A glutamate on a helix of the target, a DUF2249 domain-containing protein from Halomicrobium, accepts hydrogen bonds from the backbone of three consecutive residues in the starting nanobody's CDR2 loop. The nanobody's CDR3 loop lies across another part of the site, among an arginine, histidines and prolines.

Target sequence: MAATRLDLRDVPPSERHPMIHTAFETLDSGEALEIVNDHEPRPLFYEFQAEVDAFDAESYVCERREEGKYVATLPKQ

Starting nanobody: QVQLVESGGGLVQAGGSLRLSCVVSGSTISTNIFGWYRQAPGKQRELVAAIFSGGGAHYVDSVKGRFTISKDNAKKTVYLQMNSLKPEDTADYFCNLWLDITGGDQVWGQGTQVTVSS

Backbone model:
Amino acid sequence: MAATRLDLRDVPPSERHPMIHTAFETLDSGEALEIVNDHEPRPLFYEFQAEVDAFDAESYVCERREEGKYVATLPKQ
Amino acid sequence: QVQLVESGGGLVQAGGSLRLSCVVSGSTISTNIFGWYRQAPGKQRELVAAIFSGGGAHYVDSVKGRFTISKDNAKKTVYLQMNSLKPEDTADYFCNLWLDITGGDQVWGQGTQVTVSS
């Protein structure tokens, strides 16, 4: 279940990286971060898989809800 | 304004090695996310490898164990070490910088050609 949701579509690109990492670090084990974006955030997934040990990459999902709205779920283990 | 300039491409026999370099200029940001892409004739540009701000790397399956991405922040340079090259690795190779972890803002180099002969 998502504990935090960040809608990035109106967030400046330079602010996204620290905002996402801070939000994920604040989660408790078993919680998830939801990211709302205008496209699938592939570099985000790859960085978390490569560098964030608490990220449960196997349970990551990204769903297109409508045109211009993607919701990525990053579970914390 | 950030510019990326690739070098190190060329003609090499199958089984050989090349090291590509990508020099970053016009920026003091050395912790950004970098990638190498390649584009074969008539195909779309595809990701090959990426290196992230903490030094972690991602590789596509077709190059795992053969290619190594690295960076030297002091030299503002990103490298792609390509070993055990195959004819299917023949492509233009492009260095890329993601300004946005969500993939929206990217800077590209002009590319360097790698040709692998059998």
């Amino acid at each position: 279940m998502a504990a935090t949701r960040l809608d990035l579509r109106d967030v400046p690109p330079s602010e996204r990286h620290p905002m996402i990492h801070t939000a994920f670090e604040t989660l408790d084990s078993g919680e998830a971060l939801e990211i709302v974006n205008d496209h699938e955030p592939r570099p985000l997934f790859y960085e978390f898989q490569a560098e964030v040990d608490a990220f449960d990459a196997e349970s990551y999902v990204c769903e297109r809800r409508e045109e211009g709205k993607y919701v990525a779920t990053l579970p914390k283990q | 304004q950030v510019q990326l300039v690739e070098s190190g491409g060329g003609l090499v026999q199958a089984g050989g090695s090349l090291r590509l370099s990508c020099v970053v200029s016009g920026s003091t940001i050395s912790t950004n996310i970098f990638g190498w892409y390649r584009q074969a004739p008539g195909k779309q540009r595809e990701l090959v490898a990426a290196i992230f701000s903490g030094g972690g790397a991602h590789y596509v399956d077709s190059v795992k164990g053969r290619f190594t991405i690295s960076k030297d922040n002091a030299k503002k340079t990103v490298y792609l070490q390509m070993n055990s090259l195959k004819p299917e690795d023949t492509a233009d190779y492009f260095c890329n910088l993601w300004l946005d972890i969500t993939g929206g803002d990217q800077v590209w180099g002009q590319g360097t050609q790698v040709t692998v002969s059998s």

The structures and binding effects described here are a prediction model's presumably reasonable guesses, and none has been measured. Residues are numbered sequentially along each chain, not by an antibody scheme. Every edit is made to the binder, and each round is compared with the baseline, the best design up to that point.

## Round 1: Position 54

Problem: The binder's Gly54 in CDR2 bonds to target Glu51 through its backbone. What does G54K do?

Solution: Predicted binding is improved, and the edit enters the baseline. Lys54 keeps the backbone bond and packs against Glu51, where a positive charge plausibly suits the acidic surface. In CDR3, Ile101 gains contact with target Pro43, and Thr102 a hydrogen bond to target Asn37.

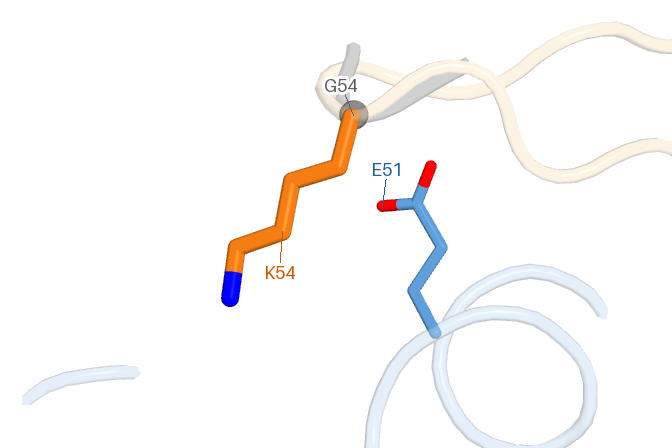
G54K beside Glu51, with the old side chain in gray, the new one in orange and the target's residue in blue. Only one of the repeated predictions is pictured each time, with dashes for its possible hydrogen bonds; the text goes by what most predictions agree on, which may be fewer bonds.

## Round 2: Position 98

Problem: The binder's Trp98 in CDR3 rests on target Pro43. How does W98F fare?

Solution: It reduces predicted binding, so Trp98 stays. Phenylalanine still meets Pro43, but binder Thr102 loses its bond to target Asn37. The larger ring may hold the loop in a better position.

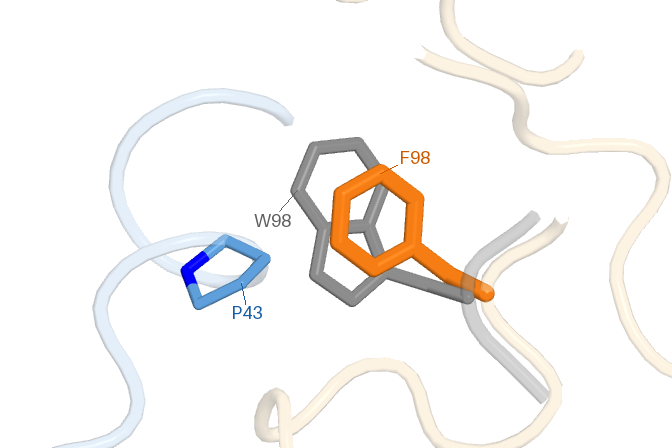
W98F beside target Pro43.

## Round 3: All three loops

Problem: What comes of combining T31S, K54R, G55S and T102S?

Solution: Predicted binding is reduced, and the baseline stands. Position 31 in CDR1 has no stable contact either way, Arg54 forms a salt bridge with target Glu51, and Ser55 keeps the backbone bond to it. Ser102 still hydrogen-bonds but loses threonine's packing against target Asn37 and Pro41. The missing methyl group may matter, although no edit is isolated.

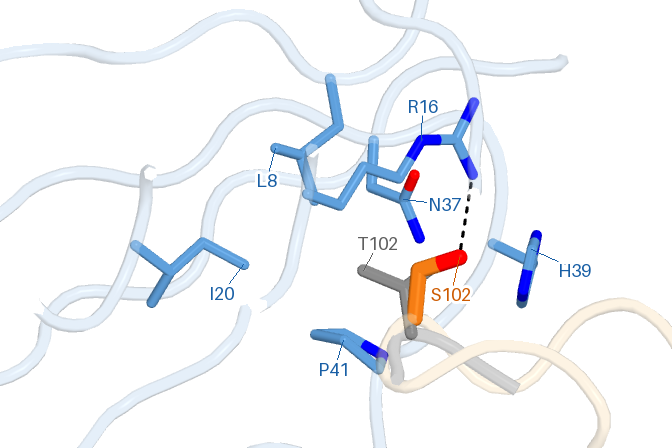
T102S among target Arg16, Asn37, His39 and Pro41.

## Round 4: Positions 52, 54 and 103

Problem: What happens with F52H and K54L in CDR2, plus G103D in CDR3?

Solution: Predicted binding is greatly reduced, and the edits are dropped. The variant cannot be placed reliably, so its contacts are unknown. Phe52 lies against target Tyr46, Glu47 and Glu51 in the baseline, and a polar histidine may pack less well there. Losing a positive charge or a flexible glycine could also contribute.

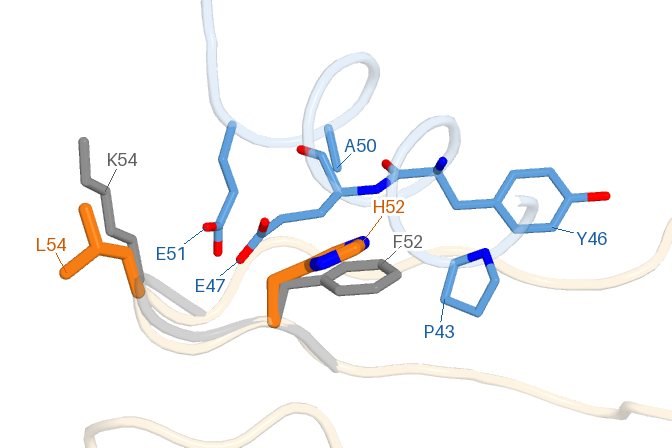
F52H and K54L, laid onto the earlier design's pose, near target Tyr46, Glu47 and Glu51.

## Round 5: Positions 100, 102 and 104

Problem: How does CDR3 respond to D100T, T102A and G104F?

Solution: The set sharply reduces predicted binding and is discarded. No dependable complex emerges, but the chemistry is suggestive. Threonine cannot reproduce Asp100's salt bridge to target Arg16, and alanine lacks the hydroxyl that Thr102 offers target Arg16 and Asn37. Phenylalanine also adds bulk where Gly104's backbone bonds to target His39.

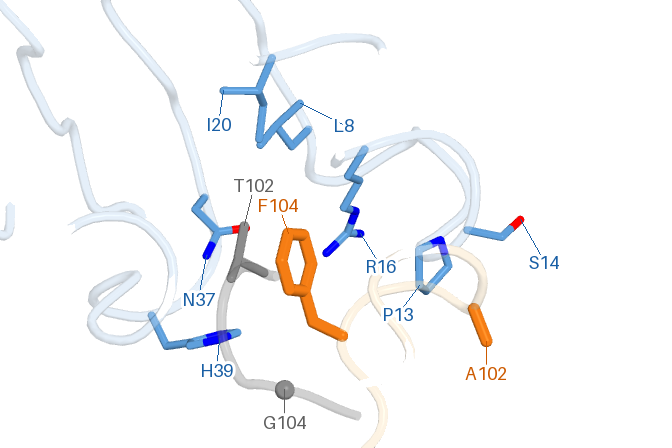
T102A and G104F, laid onto the earlier design's pose, near target Arg16, Asn37 and His39.

## Round 6: Positions 98, 99 and 104

Problem: What is the effect of W98I, L99Y and G104S in CDR3?

Solution: Predicted binding is much reduced, leaving the baseline as it is. The edits remove the ring on target Pro43, enlarge a residue that only grazes target Pro13 and Ser14, and replace the glycine bonded to target His39. With the new pose uncertain, the cause cannot be assigned.

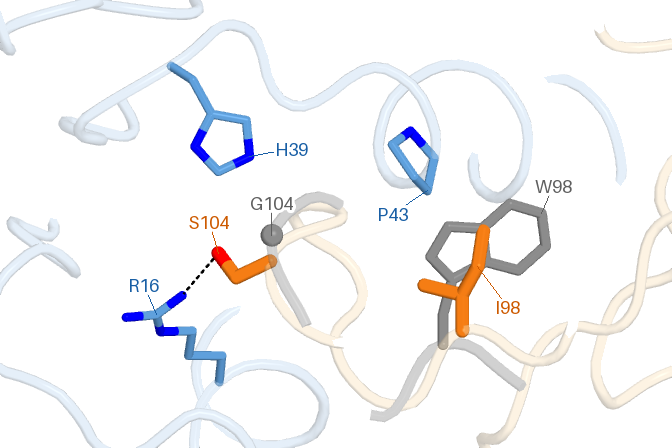
G104S and W98I with target Arg16, His39 and Pro43.

## Round 7: Positions 54, 58 and 101

Problem: What follows from K54S and H58N in CDR2, with I101F in CDR3?

Solution: Predicted binding is improved, and all three edits are carried forward. Phe101 keeps the backbone bond to target Leu44 and gives up contact with Arg16, while newly reaching target Ile20 and Phe48. Its ring appears to fill this largely hydrophobic pocket more fully.

Asn58 trades packing against target Tyr46 for hydrogen bonds to that residue's backbone and to target Gln49, plus contact with target Ala50. Ser54 bonds to target Glu51 through its side chain, while binder Gly55 and Gly56 lose their backbone bonds to it. The gain belongs to the three edits jointly.

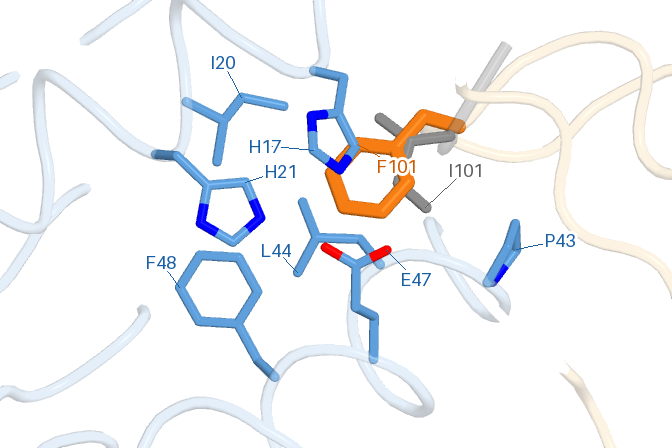
I101F among target His17, Ile20, Leu44 and Phe48.

## Round 8: Positions 54, 56 and 101

Problem: How do S54D, G56R and F101Y change the picture?

Solution: They greatly reduce predicted binding, and none is kept. Without a trustworthy pose, explanations are tentative. Asp54 would set a negative charge beside target Glu51, Arg56 adds bulk to a glycine-rich turn, and Tyr101 would bring a hydroxyl toward the target's nonpolar Ile20 and Phe48.

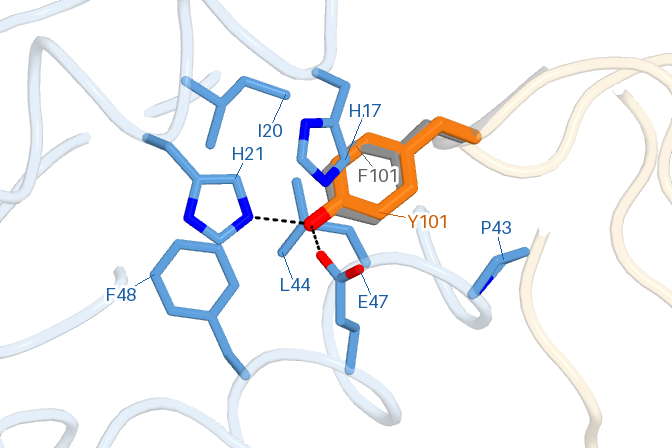
F101Y among target His17, Ile20, Leu44 and Phe48.

## Round 9: Positions 58, 98 and 101

Problem: What if N58H and F101I restore two starting residues, alongside W98L?

Solution: Predicted binding is strongly reduced, so the baseline holds. The model finds no convincing placement. Binder His58 and Ile101 both fit earlier complexes, which casts suspicion on the loss of Trp98's ring from target Pro43 and Tyr46, although that edit is not tested alone.

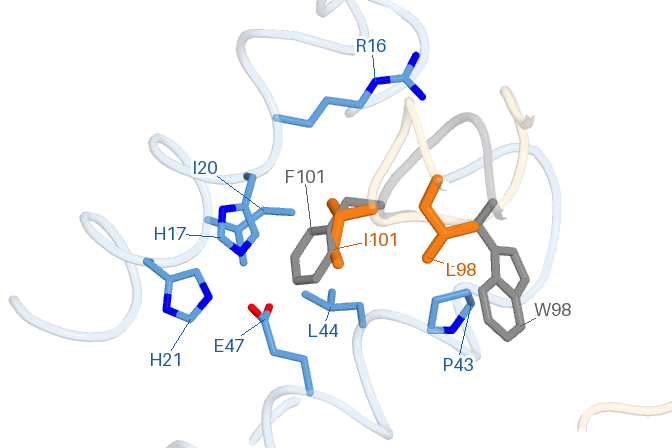
F101I and W98L near target His17, Ile20, Pro43 and Leu44.

## Round 10: Position 54

Problem: The binder's Ser54 hydrogen-bonds to target Glu51. What does S54R do by itself?

Solution: Predicted binding is reduced, and serine remains. Arg54 packs against Glu51, bonds to it through the backbone and forms a salt bridge with target Glu25. Meanwhile, binder Asn58 loses its bonds to target Tyr46 and Gln49, and framework Leu47 leaves Tyr46. Contacts move in both directions and do not clearly explain the result.

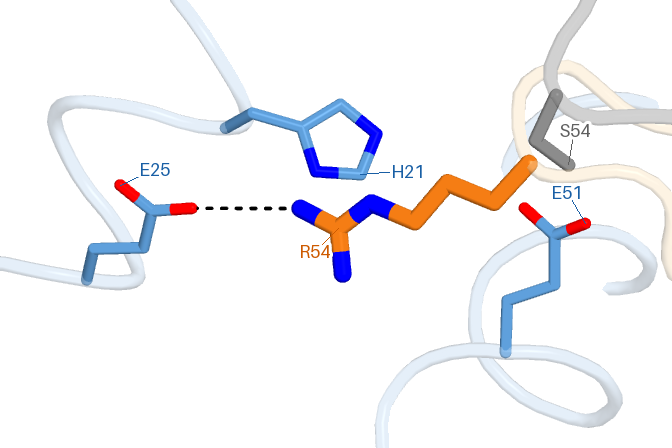
S54R with target His21, Glu25 and Glu51.

## Round 11: Position 56

Problem: The binder's Gly56 only brushes target Glu51. How does G56S compare?

Solution: The edit reduces predicted binding and is set aside. Ser56 gains a hydrogen bond and packing with Glu51, while binder Trp98 exchanges contact with target Tyr46 for target Arg42. These contacts offer no clear reason for the decline.

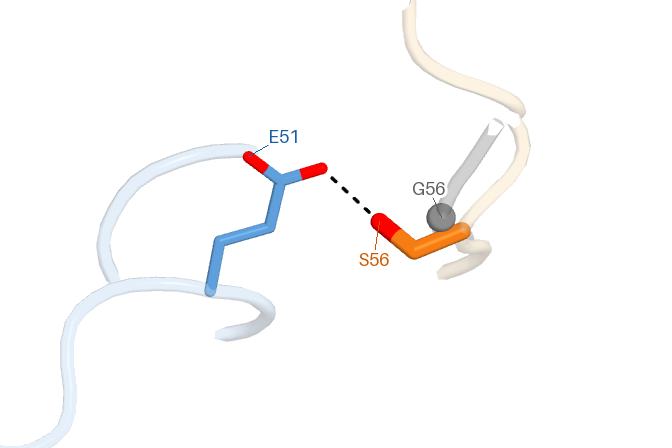
G56S beside target Glu51.

## Round 12: Position 100

Problem: The binder's Asp100 pairs with target Arg16 but also lies near the like charge of target Asp38. What does D100Y bring?

Solution: A large reduction in predicted binding follows, and Asp100 stays. Tyrosine gives up the salt bridge and lies instead against target His17, Pro43, Leu44 and Glu47, hydrogen-bonding to the last. The pose shifts, and binder Asn58 loses its former contacts. The charge pair probably helps fix where CDR3 sits.

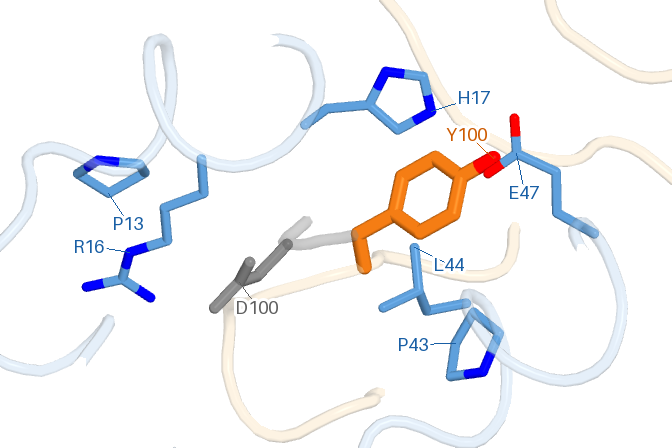
D100Y with target Pro13, Arg16, His17, Pro43, Leu44 and Glu47.

## Round 13: CDR2 and position 101

Problem: Where do S54A, G56N, A57G and F101I lead?

Solution: Predicted binding is reduced, and the baseline is retained. Ala54 and Asn56 both bond to and pack against target Glu51, Gly57 makes no lasting contact, and binder Asn58 loses its hydrogen bonds. Ile101 touches target Arg16 but no longer covers Ile20, Pro43, Glu47 or Phe48. The emptier pocket is a plausible cause, though not an isolated one.

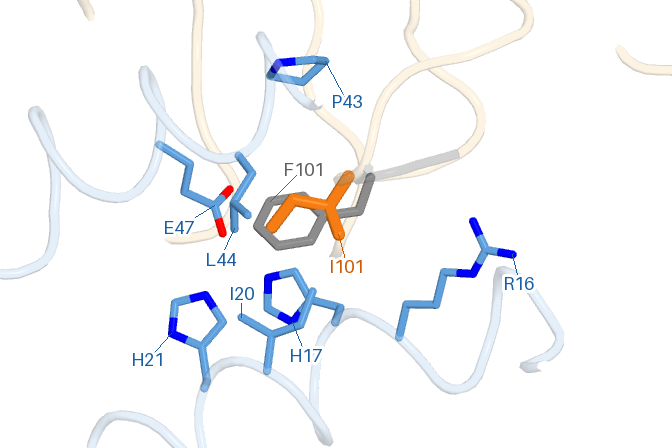
F101I near target Arg16, His17, Ile20 and Leu44.

## Round 14: Position 101

Problem: What happens when F101L alone swaps one hydrophobic side chain for another?

Solution: Predicted binding is greatly reduced, so Phe101 is kept. Leucine preserves contact with target His17, Ile20 and Leu44, including the backbone bond, but misses Pro43, Glu47 and Phe48. Binder Thr102 also loses a hydrogen bond to target Asn37. This single edit suggests that the pocket rewards the reach and flat shape of the ring, beyond simple hydrophobicity.

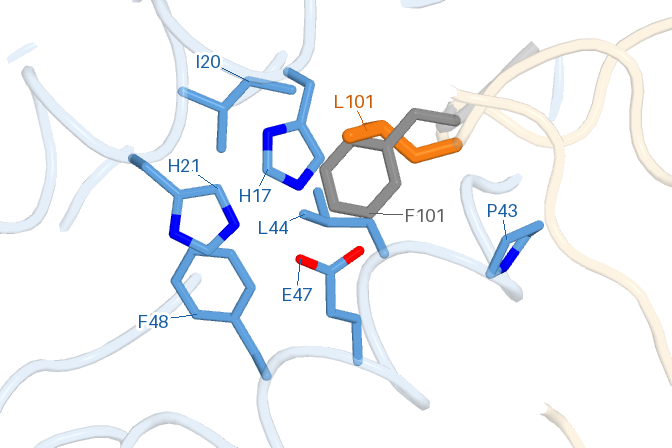
F101L among target His17, Ile20, Pro43, Leu44, Glu47 and Phe48.

## Round 15: Position 53 and CDR3

Problem: How does the binder fare with S53K, F101L, T102N and G104Y?

Solution: The combination severely reduces predicted binding and is abandoned. There is no reliable pose to inspect. F101L is already costly alone, so little can be concluded about the larger side chains at binder positions 53 and 104, or about replacing the threonine bonded to target Arg16 and Asn37.

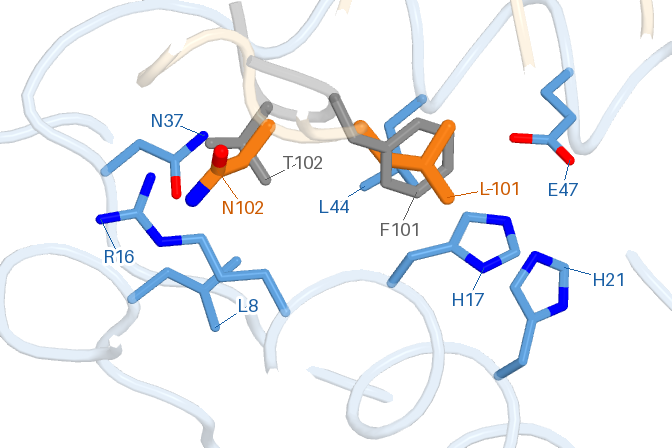
F101L and T102N near target Arg16, His17, Asn37 and Leu44.

## Round 16: Positions 31, 98 and 102

Problem: What results from T31E, W98Y and T102D?

Solution: Predicted binding is sharply reduced, and the baseline carries on. The variant's placement is unresolved. Tyrosine offers target Pro43 a smaller ring than tryptophan does, while Asp102 cannot donate a side-chain hydrogen bond as threonine can. Either change, or the new charge in CDR1, might be responsible.

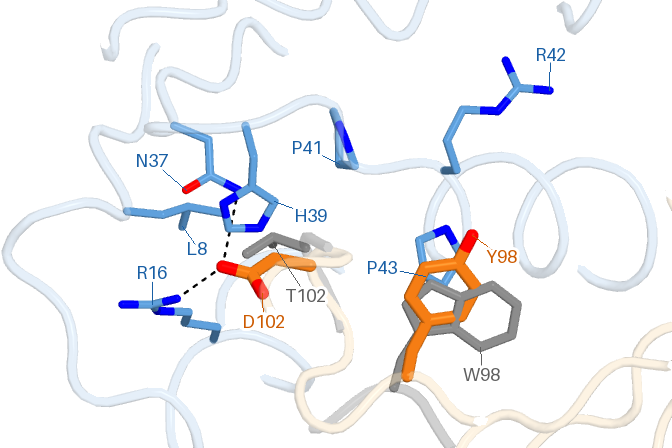
T102D and W98Y near target Arg16, Asn37, His39 and Pro43.

## Round 17: Position 57

Problem: Does A57G, which removes a methyl group from CDR2, make a difference?

Solution: Predicted binding is essentially unchanged, and the baseline keeps Ala57. Alanine only skims target Ala50, and glycine only skims target Ala50 and Glu51, so the methyl seems to contribute little.

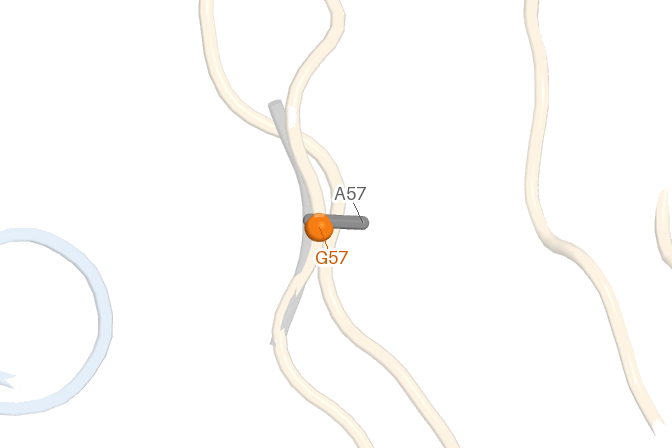
A57G, with no target residue close enough to be drawn.

## Round 18: CDR1 and CDR2

Problem: What do I33V and F34L in CDR1 do together with S54R and G56S in CDR2?

Solution: Predicted binding is greatly improved, and all four edits join the baseline. Val33 settles against target Pro43, which isoleucine hardly reaches, while position 34 stays out of steady contact. Arg54 and Ser56 both pack against target Glu51 and bond to it through their backbones, with Ser56 adding a side-chain bond. Binder Ser53 gains bonds to target Glu47 and Glu51, although Asn58 loses its bonds and framework Leu47 leaves target Tyr46.

S54R and G56S each reduce predicted binding alone, so context matters. They may need each other, or the smaller CDR1 residues may let the loops sit differently; this round cannot separate those possibilities.

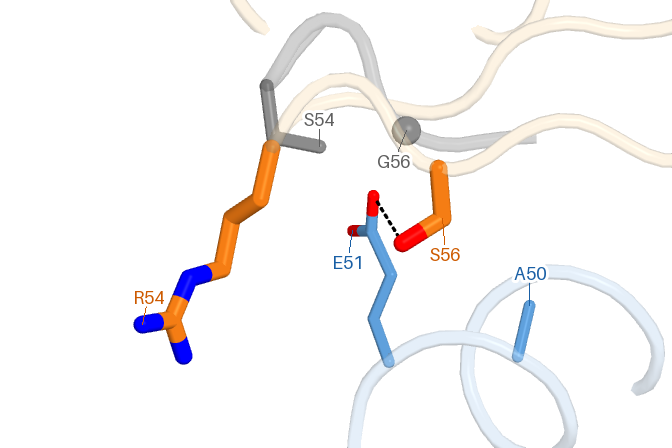
G56S and S54R beside target Ala50 and Glu51.

## Round 19: Position 55

Problem: The binder's Gly55 bonds to target Glu51 through its backbone. What does G55H change?

Solution: It greatly reduces predicted binding, and glycine stays. His55 loses the bond and finds no stable contact. Binder Phe52 comes away from target Tyr46 and Ala50, and binder Thr31 from target His17, despite some new packing elsewhere. Glycine probably permits a turn that accommodates a bulky residue poorly.

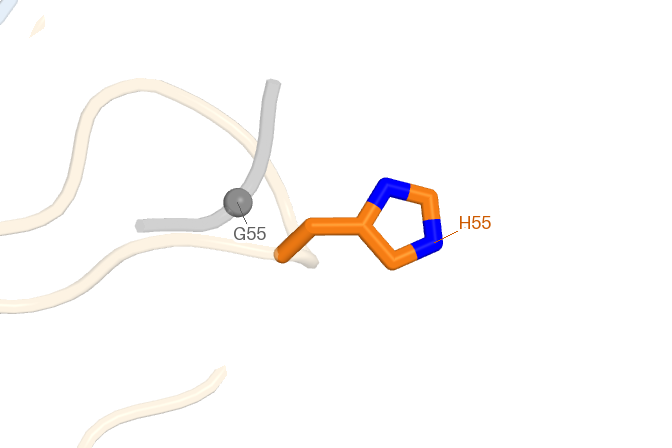
G55H, with the old binder laid onto the new pose and no target residue close enough to be drawn.

## What this target wants

The best design comes from round 18, with predicted binding greatly improved over the start and a confidently modelled interface. Relative to the starting nanobody, it carries I33V, F34L, G54R, G56S, H58N and I101F.

Final nanobody: QVQLVESGGGLVQAGGSLRLSCVVSGSTISTNVLGWYRQAPGKQRELVAAIFSRGSANYVDSVKGRFTISKDNAKKTVYLQMNSLKPEDTADYFCNLWLDFTGGDQVWGQGTQVTVSS

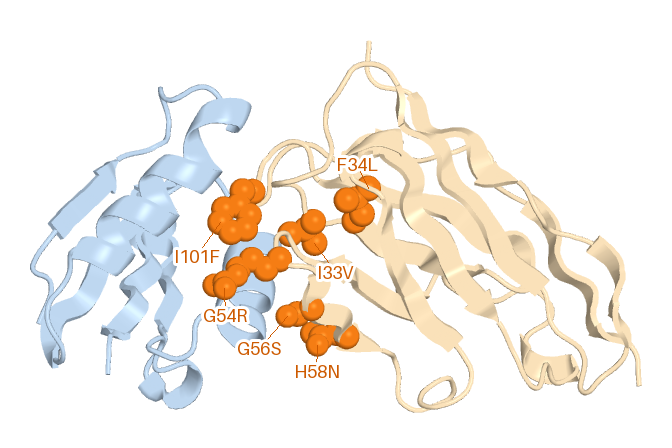
The whole final complex, with the target in pale blue, the binder in pale orange and the side chains that differ from the start as orange spheres.

In CDR3, the predictions favor a broad aromatic Trp98 on target Pro43, an acidic Asp100 paired with target Arg16, and Phe101 in the pocket lined by target His17, Ile20, Leu44 and Phe48. Single edits support each choice. Thr102 supplies a hydroxyl and packing for target Arg16 and Asn37, though it is changed only in combinations.

In CDR2, they favor a turn that surrounds target Glu51 with hydrogen-bond donors: Ser53, Arg54, Gly55 and Ser56, with the aromatic Phe52 lying along the target helix. Arg54 and Ser56 are favored as part of a set with the smaller hydrophobic Val33 and Leu34 in CDR1.

The predictions argue against shrinking the binder's rings at 98 and 101, trading the charge at 100 for an aromatic ring, or putting bulk at 55. They also caution against judging an edit by one new hydrogen bond or salt bridge, since either can appear while predicted binding is reduced.